The target is a bacterial HPt (histidine-containing phosphotransfer) domain-containing protein.

Target sequence: MTLDDLIAFGANVDEGLSRCMNNETFYLRLVESLKGEKGFESLQTAIAAGDLDAAFEAAHALKGVLGNLSITPLYEPVSEITELLRVKQDANYPALVDAIMLKWNEFLAL

Starting antibody Fv: VH: QVQLQQPGAELVKPGASVKVSCKASGYTSTNFVFYWVKQRPGQGLEWIGRIIHQSGETNYNQKFKGKATLTVDKSSSTAYMQLSSLTSEDSAVYYCAILIYEPGRLQLYWGQGTSVTVSS VL: DIVMTQSQKFMSTSVGDRVSVTCKASQNVKNHVAWYQQKPGQSPKALIYSATSLQSGVPDRFTGSGSGTDFTLTISNVQSEDLAEYFCQQRSEDPHTFGAGTKLELK

The two are predicted to dock like this:
């Protein structure tokens, strides 16, 4: 993928580059390696099983990874579901995860 | 914890070359970049260049092109900086630093420095 | 090359004080500034990245501010272990250049 692909996706590329000491090649390698992330599947599985503790652990780990790479379109909904799961607030978790997985599939196609 | 090991000191003659090592350990990631920095007594820090561990891609401060050559041994996670045609201007402490990505963490670690002395 | 100017080479302070170290860039570097601490005989230690973001493990009495060309590292409630030299660095473009340093000394 390219920086332009990430900008079009909605990533905060300026922030992501800043975290990587403005090493564009290194940043793009890290973002490409994100395609191998298994935490989205773990979150989806945990929600399908109704295991809110496992879901929180998966979402919280994903939030850290996405925030470090400044992948805003994934970070924001993952951060939202993380806070809901933290306090086990009543929510339509399957619908929230479905929206996250849609954005994840868009990311994977970059 | 991530650790960087550099030799403490190198004593070399003018006109010679020296190769300074920087061995990284204490992590599982393959996603990291080595940086090299020069510090002369009473002077600030000067960025020499960087090398990406996985690709070997280098970027140099133009001031150090022809003076410094950066390489990496992927199998040992060791970076090298070779300084050529040494003069007294090259006497300094040379630091390596590593920017390493581990899931959930992006951090910069510094080695302890190598004191290179060029004696006439 | 982008010049990073730290106009004060030395600053005197007392434990418990609030001090500010300034750094000016010769051109707009956005927020791509880092701050380092260095004690005698030791390597630099990263304190701040992206002008305002605190590095992991650094006490919150260290704060960074500024953008564009003017940057400040502030140390609130100075401790004796904060007596060191402080460097700014721009990371906006290659080569990544450092300020000349500001040495913080105890009165």
């Amino acid at each position: 993928m390219t920086l332009d692909d990430l900008i079009a996706f909605g990533a905060n590329v300026d922030e992501g580059l800043s975290r990587c000491m403005n090493n564009e090649t290194f940043y793009l390698r890290l973002v490409e390696s994100l395609k191998g992330e298994k935490g989205f599947e773990s979150l989806q599985t945990a929600i399908a099983a109704g295991d809110l503790d496992a879901a929180f652990e998966a979402a919280h780990a994903l939030k850290g990874v996405l925030g470090n790479l400044s992948i805003t379109p994934l970070y924001e909904p993952v951060s939202e579901i993380t806070e809901l799961l933290r306090v086990k607030q009543d929510a339509n978790y399957p619908a929230l995860v479905d929206a996250i997985m849609l954005k994840w599939n868009e990311f994977l196609a970059l | 914890q991530v650790q960087l090991q550099q030799p403490g000191a190198e004593l070399v003659k003018p006109g010679a070359s020296v190769k300074v090592s920087c061995k990284a350990s204490g992590y599982t990631s393959t996603n990291f970049v080595f940086y090299w920095v020069k510090q002369r007594p009473g002077q600030g820090l000067e960025w020499i260049g960087r090398i990406i561990h996985q690709s070997g891609e280098t970027n140099y401060n133009q001031k150090f092109k022809g003076k410094a050559t950066l390489t990496v041994d992927k199998s040992s996670s060791t970076a090298y900086m070779q300084l050529s045609s040494l003069t007294s201007e090259d006497s300094a402490v040379y630091y390596c630093a590593i920017l390493i990505y581990e899931p959930g963490r992006l951090q910069l670690y510094w080695g302890q420095g190598t004191s290179v002395t060029v004696s006439s | 090359d982008i010049v990073m100017t730290q106009s004060q080479k030395f600053m005197s302070t007392s434990v418990g004080d609030r001090v500010s170290v300034t750094c000016k860039a010769s051109q707009n570097v956005k927020n791509h500034v880092a701050w380092y601490q260095q004690k005698p005989g030791q390597s630099p230690k990263a304190l701040i990245y992206s002008a305002t973001s605190l590095q992991s493990g650094v006490p919150d009495r260290f704060t960074g501010s500024g953008s564009g060309t003017d940057f400040t590292l502030t140390i609130s409630n100075v401790q004796s272990e904060d007596l060191a030299e402080y460097f700014c660095q721009q990371r906006s473009e290659d080569p990544h250049t450092f300020g000349a340093g500001t040495k913080l000394e105890l009165k």

Each effect described rests on a model's assessment of a predicted interface, so structures and outcomes alike are computed, not measured.

## Trial 1: heavy R50N

The change heavy R50N (numbering is sequential along each chain) replaces a CDR-H2 arginine that lies against target N23. The variant outperforms the starting design in silico and becomes the incumbent. Heavy N50 forms a hydrogen bond with target N23, and light K30 gains a salt bridge to target D14, although light S50 and S92 lose hydrogen bonds. A short, neutral amide may suit this polar loop residue better than a long, charged side chain.

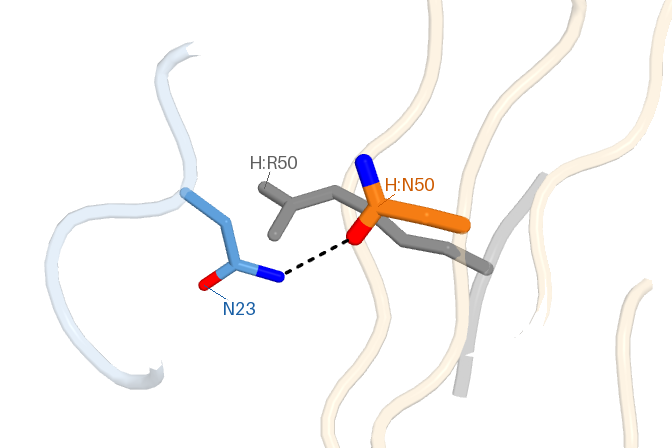
Heavy R50N beside target N23, with the old side chain in gray, the new one in orange and the target in blue. Throughout, dashed lines are the polar contacts of just the one model drawn; the text counts only contacts that most of the models share.

## Trial 2: heavy Q54N

Heavy Q54N shortens a CDR-H2 glutamine that rests against target R29. In silico the result is level with the incumbent, which stays. The asparagine makes no stable target contact, suggesting that the contact with target R29 contributes little.

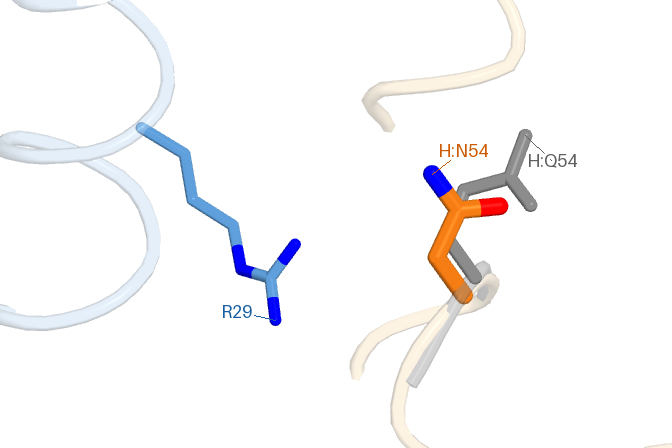
Heavy Q54N with target R29.

## Trial 3: light R91H

In CDR-L3, light R91H replaces an arginine that contacts target M21 and makes a backbone hydrogen bond to target N22. This design outperforms the incumbent in silico and is carried forward. Histidine keeps the methionine contact, while light S92 now supplies the backbone bond to target N22, and light N31 and S50 gain hydrogen bonds to target S18. A more compact residue may let the light chain settle against this polar stretch.

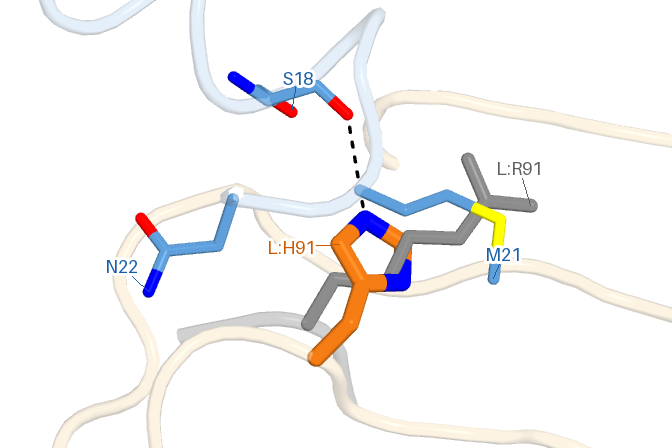
Light R91H with target S18, M21 and N22, the old binder overlaid on the new pose.

## Trial 4: heavy N50R+Y101F

Heavy N50R+Y101F restores arginine where the asparagine now only grazes target N23, and removes the hydroxyl from a CDR-H3 tyrosine lying against target L30 and L69. The pair underperforms in silico and is dropped. Heavy R50 again contacts target N23, and heavy F101 adds target V65 and N68 to its leucine contacts. These contacts do not explain the loss. Trial 1 casts suspicion on the arginine, but neither change is isolated here.

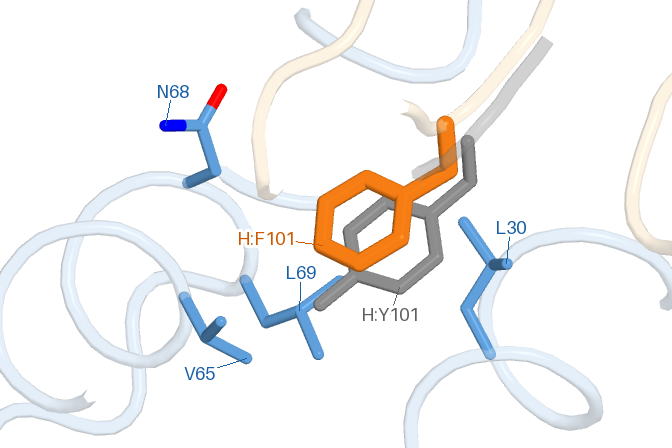
Heavy Y101F among target L30, V65, N68 and L69.

## Trial 5: heavy F32A+Q54P

Heavy F32A+Q54P removes a CDR-H1 ring that brushes target F26 and a glutamine that now hydrogen-bonds to target R29. The computed outcome is essentially unchanged, so neither change is kept. Alanine remains marginally in touch with target F26, proline has no lasting contact, and heavy N31 loses its contact with target L30. Both original side chains appear dispensable, unless opposing effects cancel.

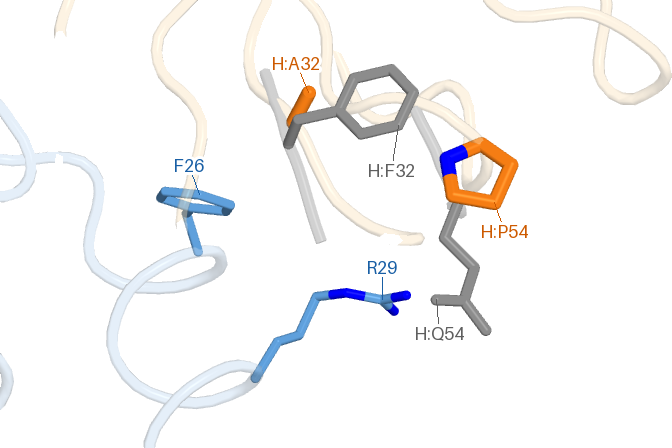
Heavy F32A+Q54P with target F26 and R29.

## Trial 6: heavy F32A+P103G

Heavy F32A+P103G pairs the same truncation near target F26 with replacement of a CDR-H3 proline that skims target V65. Together they outperform the incumbent in silico, and both are retained. The alanine still only grazes target F26 and the glycine makes no persistent contact, so the contacts leave the gain unexplained. Glycine may relieve a backbone constraint in CDR-H3, though it is not tested alone.

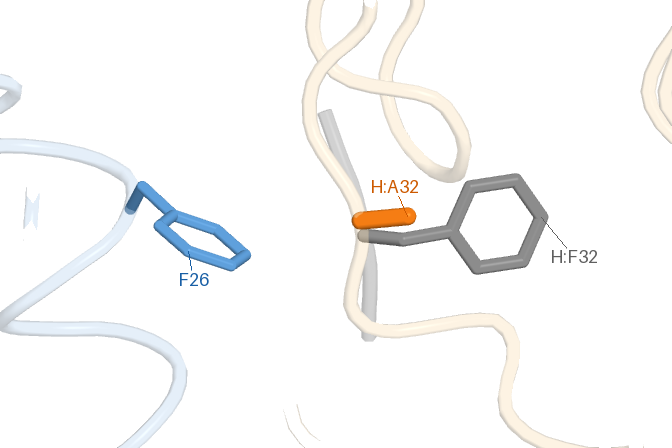
Heavy F32A next to target F26.

## Trial 7: light H91S

Light H91S puts a small hydroxyl side chain where histidine meets target M21. The variant roughly matches the incumbent in silico, and histidine stays. Serine also contacts the methionine, which suggests that the gain in trial 3 owes more to removing arginine than to adding a ring.

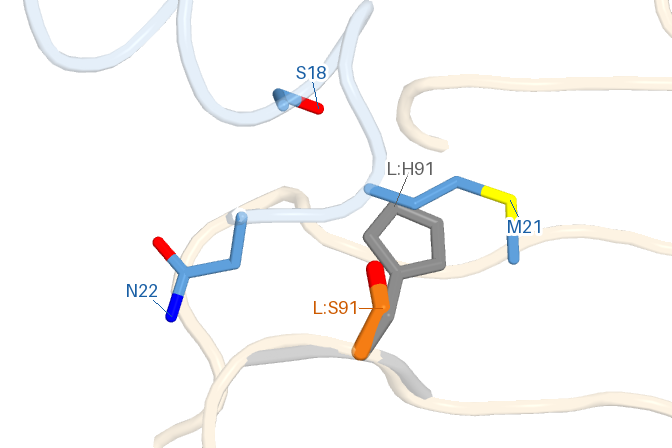
Light H91S with target S18, M21 and N22.

## Trial 8: heavy Y101V

Heavy Y101V exchanges the ring spanning target L30 and L69 for a small, branched side chain. It underperforms in silico and is rejected. Valine reaches target L30 but not L69, and new contacts from heavy L106 to target L30 and N68 do not compensate. Hydrophobicity alone seems insufficient without the reach to cover both leucines.

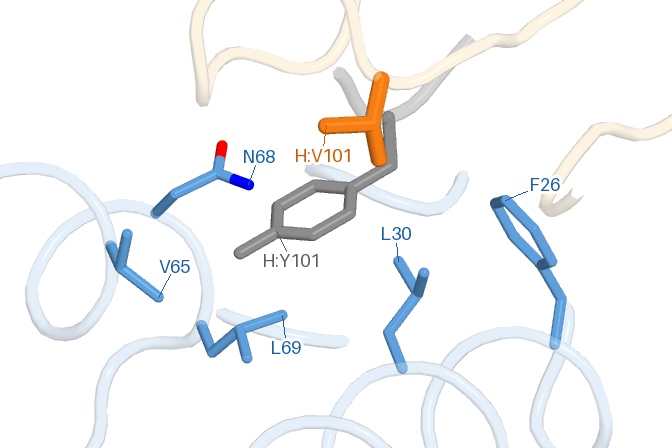
Heavy Y101V among target F26, L30, V65, N68 and L69.

## Trial 9: heavy S29G+S55N

Heavy S29G+S55N alters a CDR-H1 serine with no stable target contact and a CDR-H2 serine at the fringe of target R29. The prediction shows no appreciable difference, and the incumbent stands. Glycine likewise engages nothing, and asparagine only brushes target T25. Both positions are probably too peripheral for these changes to matter.

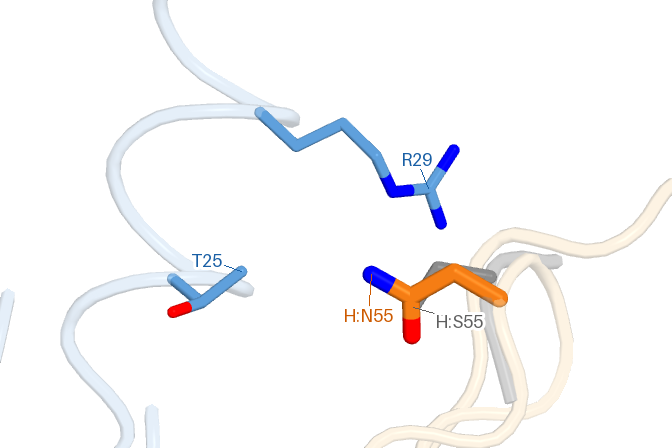
Heavy S55N near target T25 and R29.

## Trial 10: heavy Y101R

With heavy Y101R, a long, charged side chain takes the tyrosine's place against target L30 and L69. The design underperforms the incumbent in silico and is set aside. Arginine makes only glancing contact with target L30, S33, V65, N68 and L69, and light Y49 loses its hydrogen bond to target R19. Length apparently cannot substitute for a broad nonpolar face on this leucine patch.

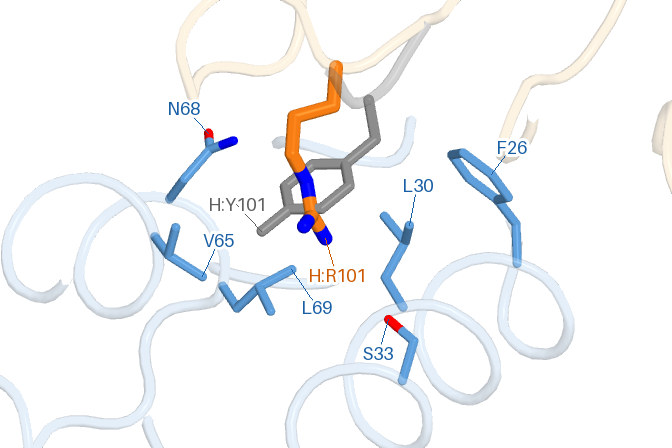
Heavy Y101R with target F26, L30, S33, V65, N68 and L69.

## Trial 11: heavy H53M+S55N+Y101F+L106F

Heavy H53M+S55N+Y101F+L106F spans two loops. In CDR-H2, heavy H53 has no regular target partner and heavy S55 grazes target R29. In CDR-H3, heavy Y101 covers target L30 and L69, while heavy L106 contacts target R19 and F26 and makes a backbone hydrogen bond to target N68. The combination outperforms the incumbent in silico, and all four changes are carried forward.

Heavy F106 lies against target R19, C20, L30, N68 and L69, sharing the leucines with heavy F101. Heavy M53 and N55 remain peripheral, and light Y49 loses its hydrogen bond to target R19. Fuller coverage of the hydrophobic patch by two rings is a plausible reason for the gain, but no single change can be credited.

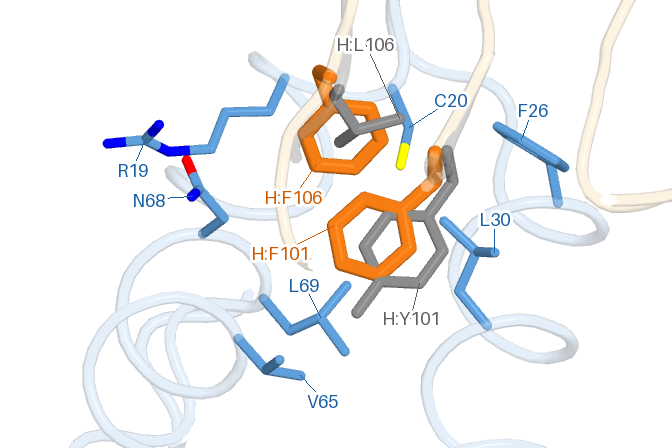
Heavy Y101F+L106F among target R19, C20, F26, L30, V65, N68 and L69.

## Trial 12: heavy A32I+N55T+L99V+F101Y

Heavy A32I+N55T+L99V+F101Y alters two fringe residues, heavy A32 near target F26 and heavy N55 near target T25 and R29. It also replaces heavy L99, which sits against target C20 and F26, and heavy F101, which covers target L30 and L69. In silico this variant underperforms by a wide margin and is discarded.

Heavy V99 merely skims target R19, M21 and F26. Heavy Y101 keeps both leucine contacts, heavy T55 meets target R29, and heavy I32 stays marginal. Looser packing at heavy 99 is the most visible candidate cause, although the other changes may contribute.

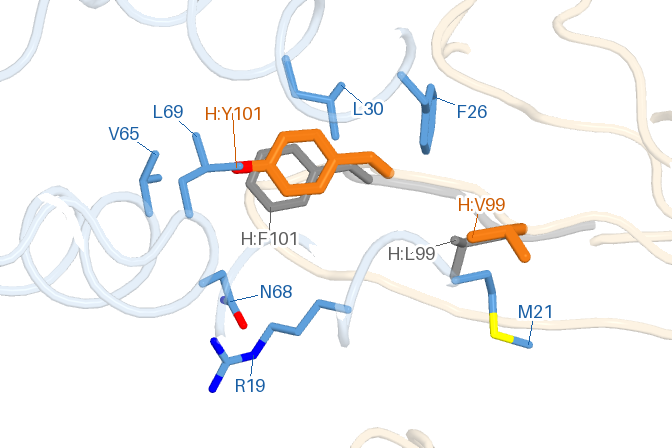
Heavy L99V+F101Y with target R19, M21, F26, L30, V65, N68 and L69.

## Trial 13: heavy A32R + light H96G

Heavy A32R + light H96G replaces residues in faint contact with target F26 and M21, respectively. The pair underperforms in silico, leaving the incumbent in place. Arginine scarcely reaches target F26, and glycine has no consistent contact, so direct contacts explain little. The added charge and bulk may disturb CDR-H1, or the missing histidine may leave a gap near target M21.

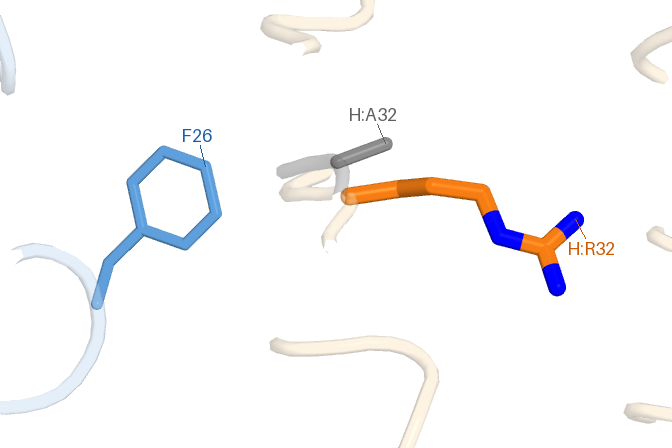
Heavy A32R beside target F26.

## Trial 14: light H32N+S92H

Light H32N+S92H replaces a CDR-L1 histidine that hydrogen-bonds to target D14 and leans on target L17 and S18, along with a serine whose backbone bonds to target N22. The design performs on a par with the incumbent in silico and is not adopted. Light N32 bonds to target S18 instead, and light H92 preserves the backbone bond, while light N31 loses its bond to target E15. This polar edge seems to accept alternative hydrogen-bonding patterns.

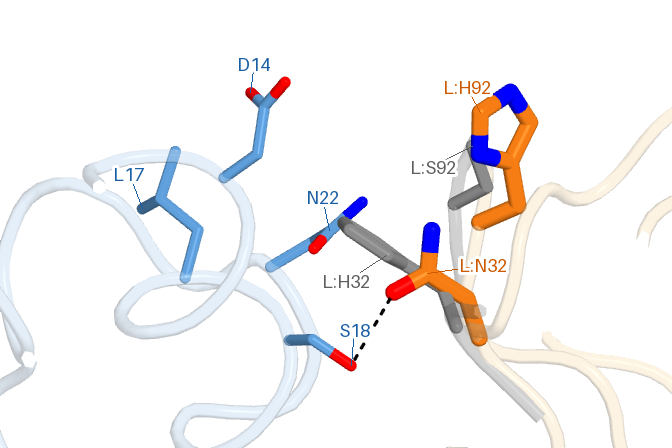
Light H32N+S92H with target D14, L17, S18 and N22.

## Trial 15: heavy F101I

Heavy F101I substitutes a branched aliphatic side chain for the ring on target L30 and L69. It greatly underperforms the incumbent in silico and is rejected. Isoleucine retains only target L30, and heavy F106 also loses target L69. As with valine, a branched side chain fails to span the patch, and the ring at heavy 101 may additionally help position its aromatic neighbor.

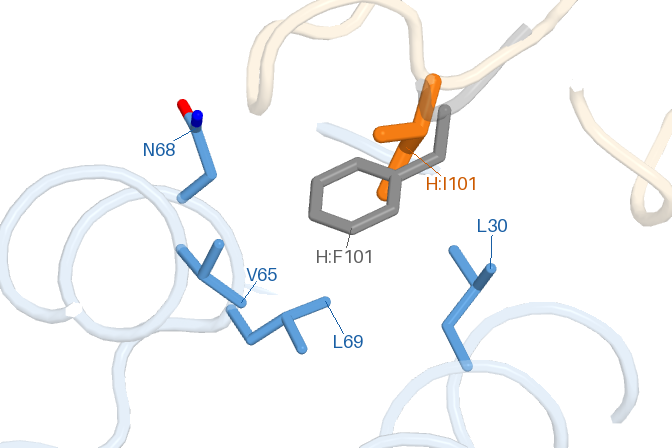
Heavy F101I among target L30, V65, N68 and L69.

## The final design

The overall best design comes from trial 11 and far outperforms the start in silico, with a confidently predicted interface. It carries heavy F32A+R50N+H53M+S55N+Y101F+P103G+L106F and light R91H.

Final sequence: VH: QVQLQQPGAELVKPGASVKVSCKASGYTSTNAVFYWVKQRPGQGLEWIGNIIMQNGETNYNQKFKGKATLTVDKSSSTAYMQLSSLTSEDSAVYYCAILIFEGGRFQLYWGQGTSVTVSS VL: DIVMTQSQKFMSTSVGDRVSVTCKASQNVKNHVAWYQQKPGQSPKALIYSATSLQSGVPDRFTGSGSGTDFTLTISNVQSEDLAEYFCQQHSEDPHTFGAGTKLELK

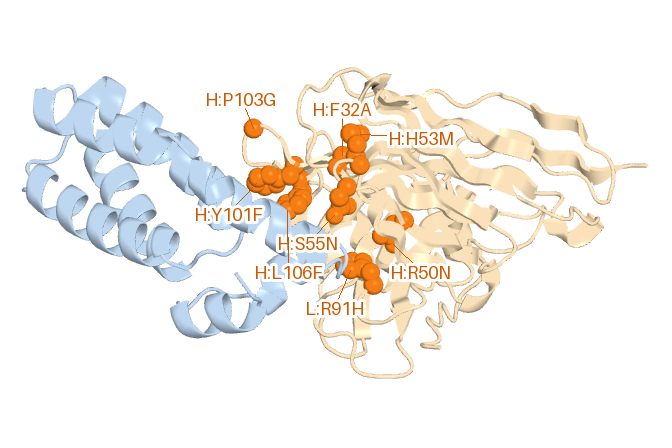
The final complex, with the target in pale blue, the binder in pale orange and side chains that differ from the start as orange spheres.

The predictions favor a hydrophobic CDR-H3 at the center of the interface. The clearest preference is for an aromatic ring at heavy 101 spanning target L30 and L69, although no trial isolates phenylalanine against tyrosine. Combined changes also support phenylalanine at heavy 106 on the same patch, leucine at heavy 99 against target C20 and F26, and glycine at heavy 103 together with alanine at heavy 32.

Around this center, the predictions favor asparagine at heavy 50 near target N23, a compact histidine or serine at light 91 against target M21, and polar light-chain residues facing target D14, E15, S18 and N22. Heavy 29, 54 and 55 and light 32 and 92 appear more tolerant. The models disfavor arginine at heavy 50, heavy 101 and light 91, and valine or isoleucine at heavy 101. With less certainty, they also argue against shortening heavy L99, placing isoleucine or arginine at heavy 32, and removing the side chain of light H96.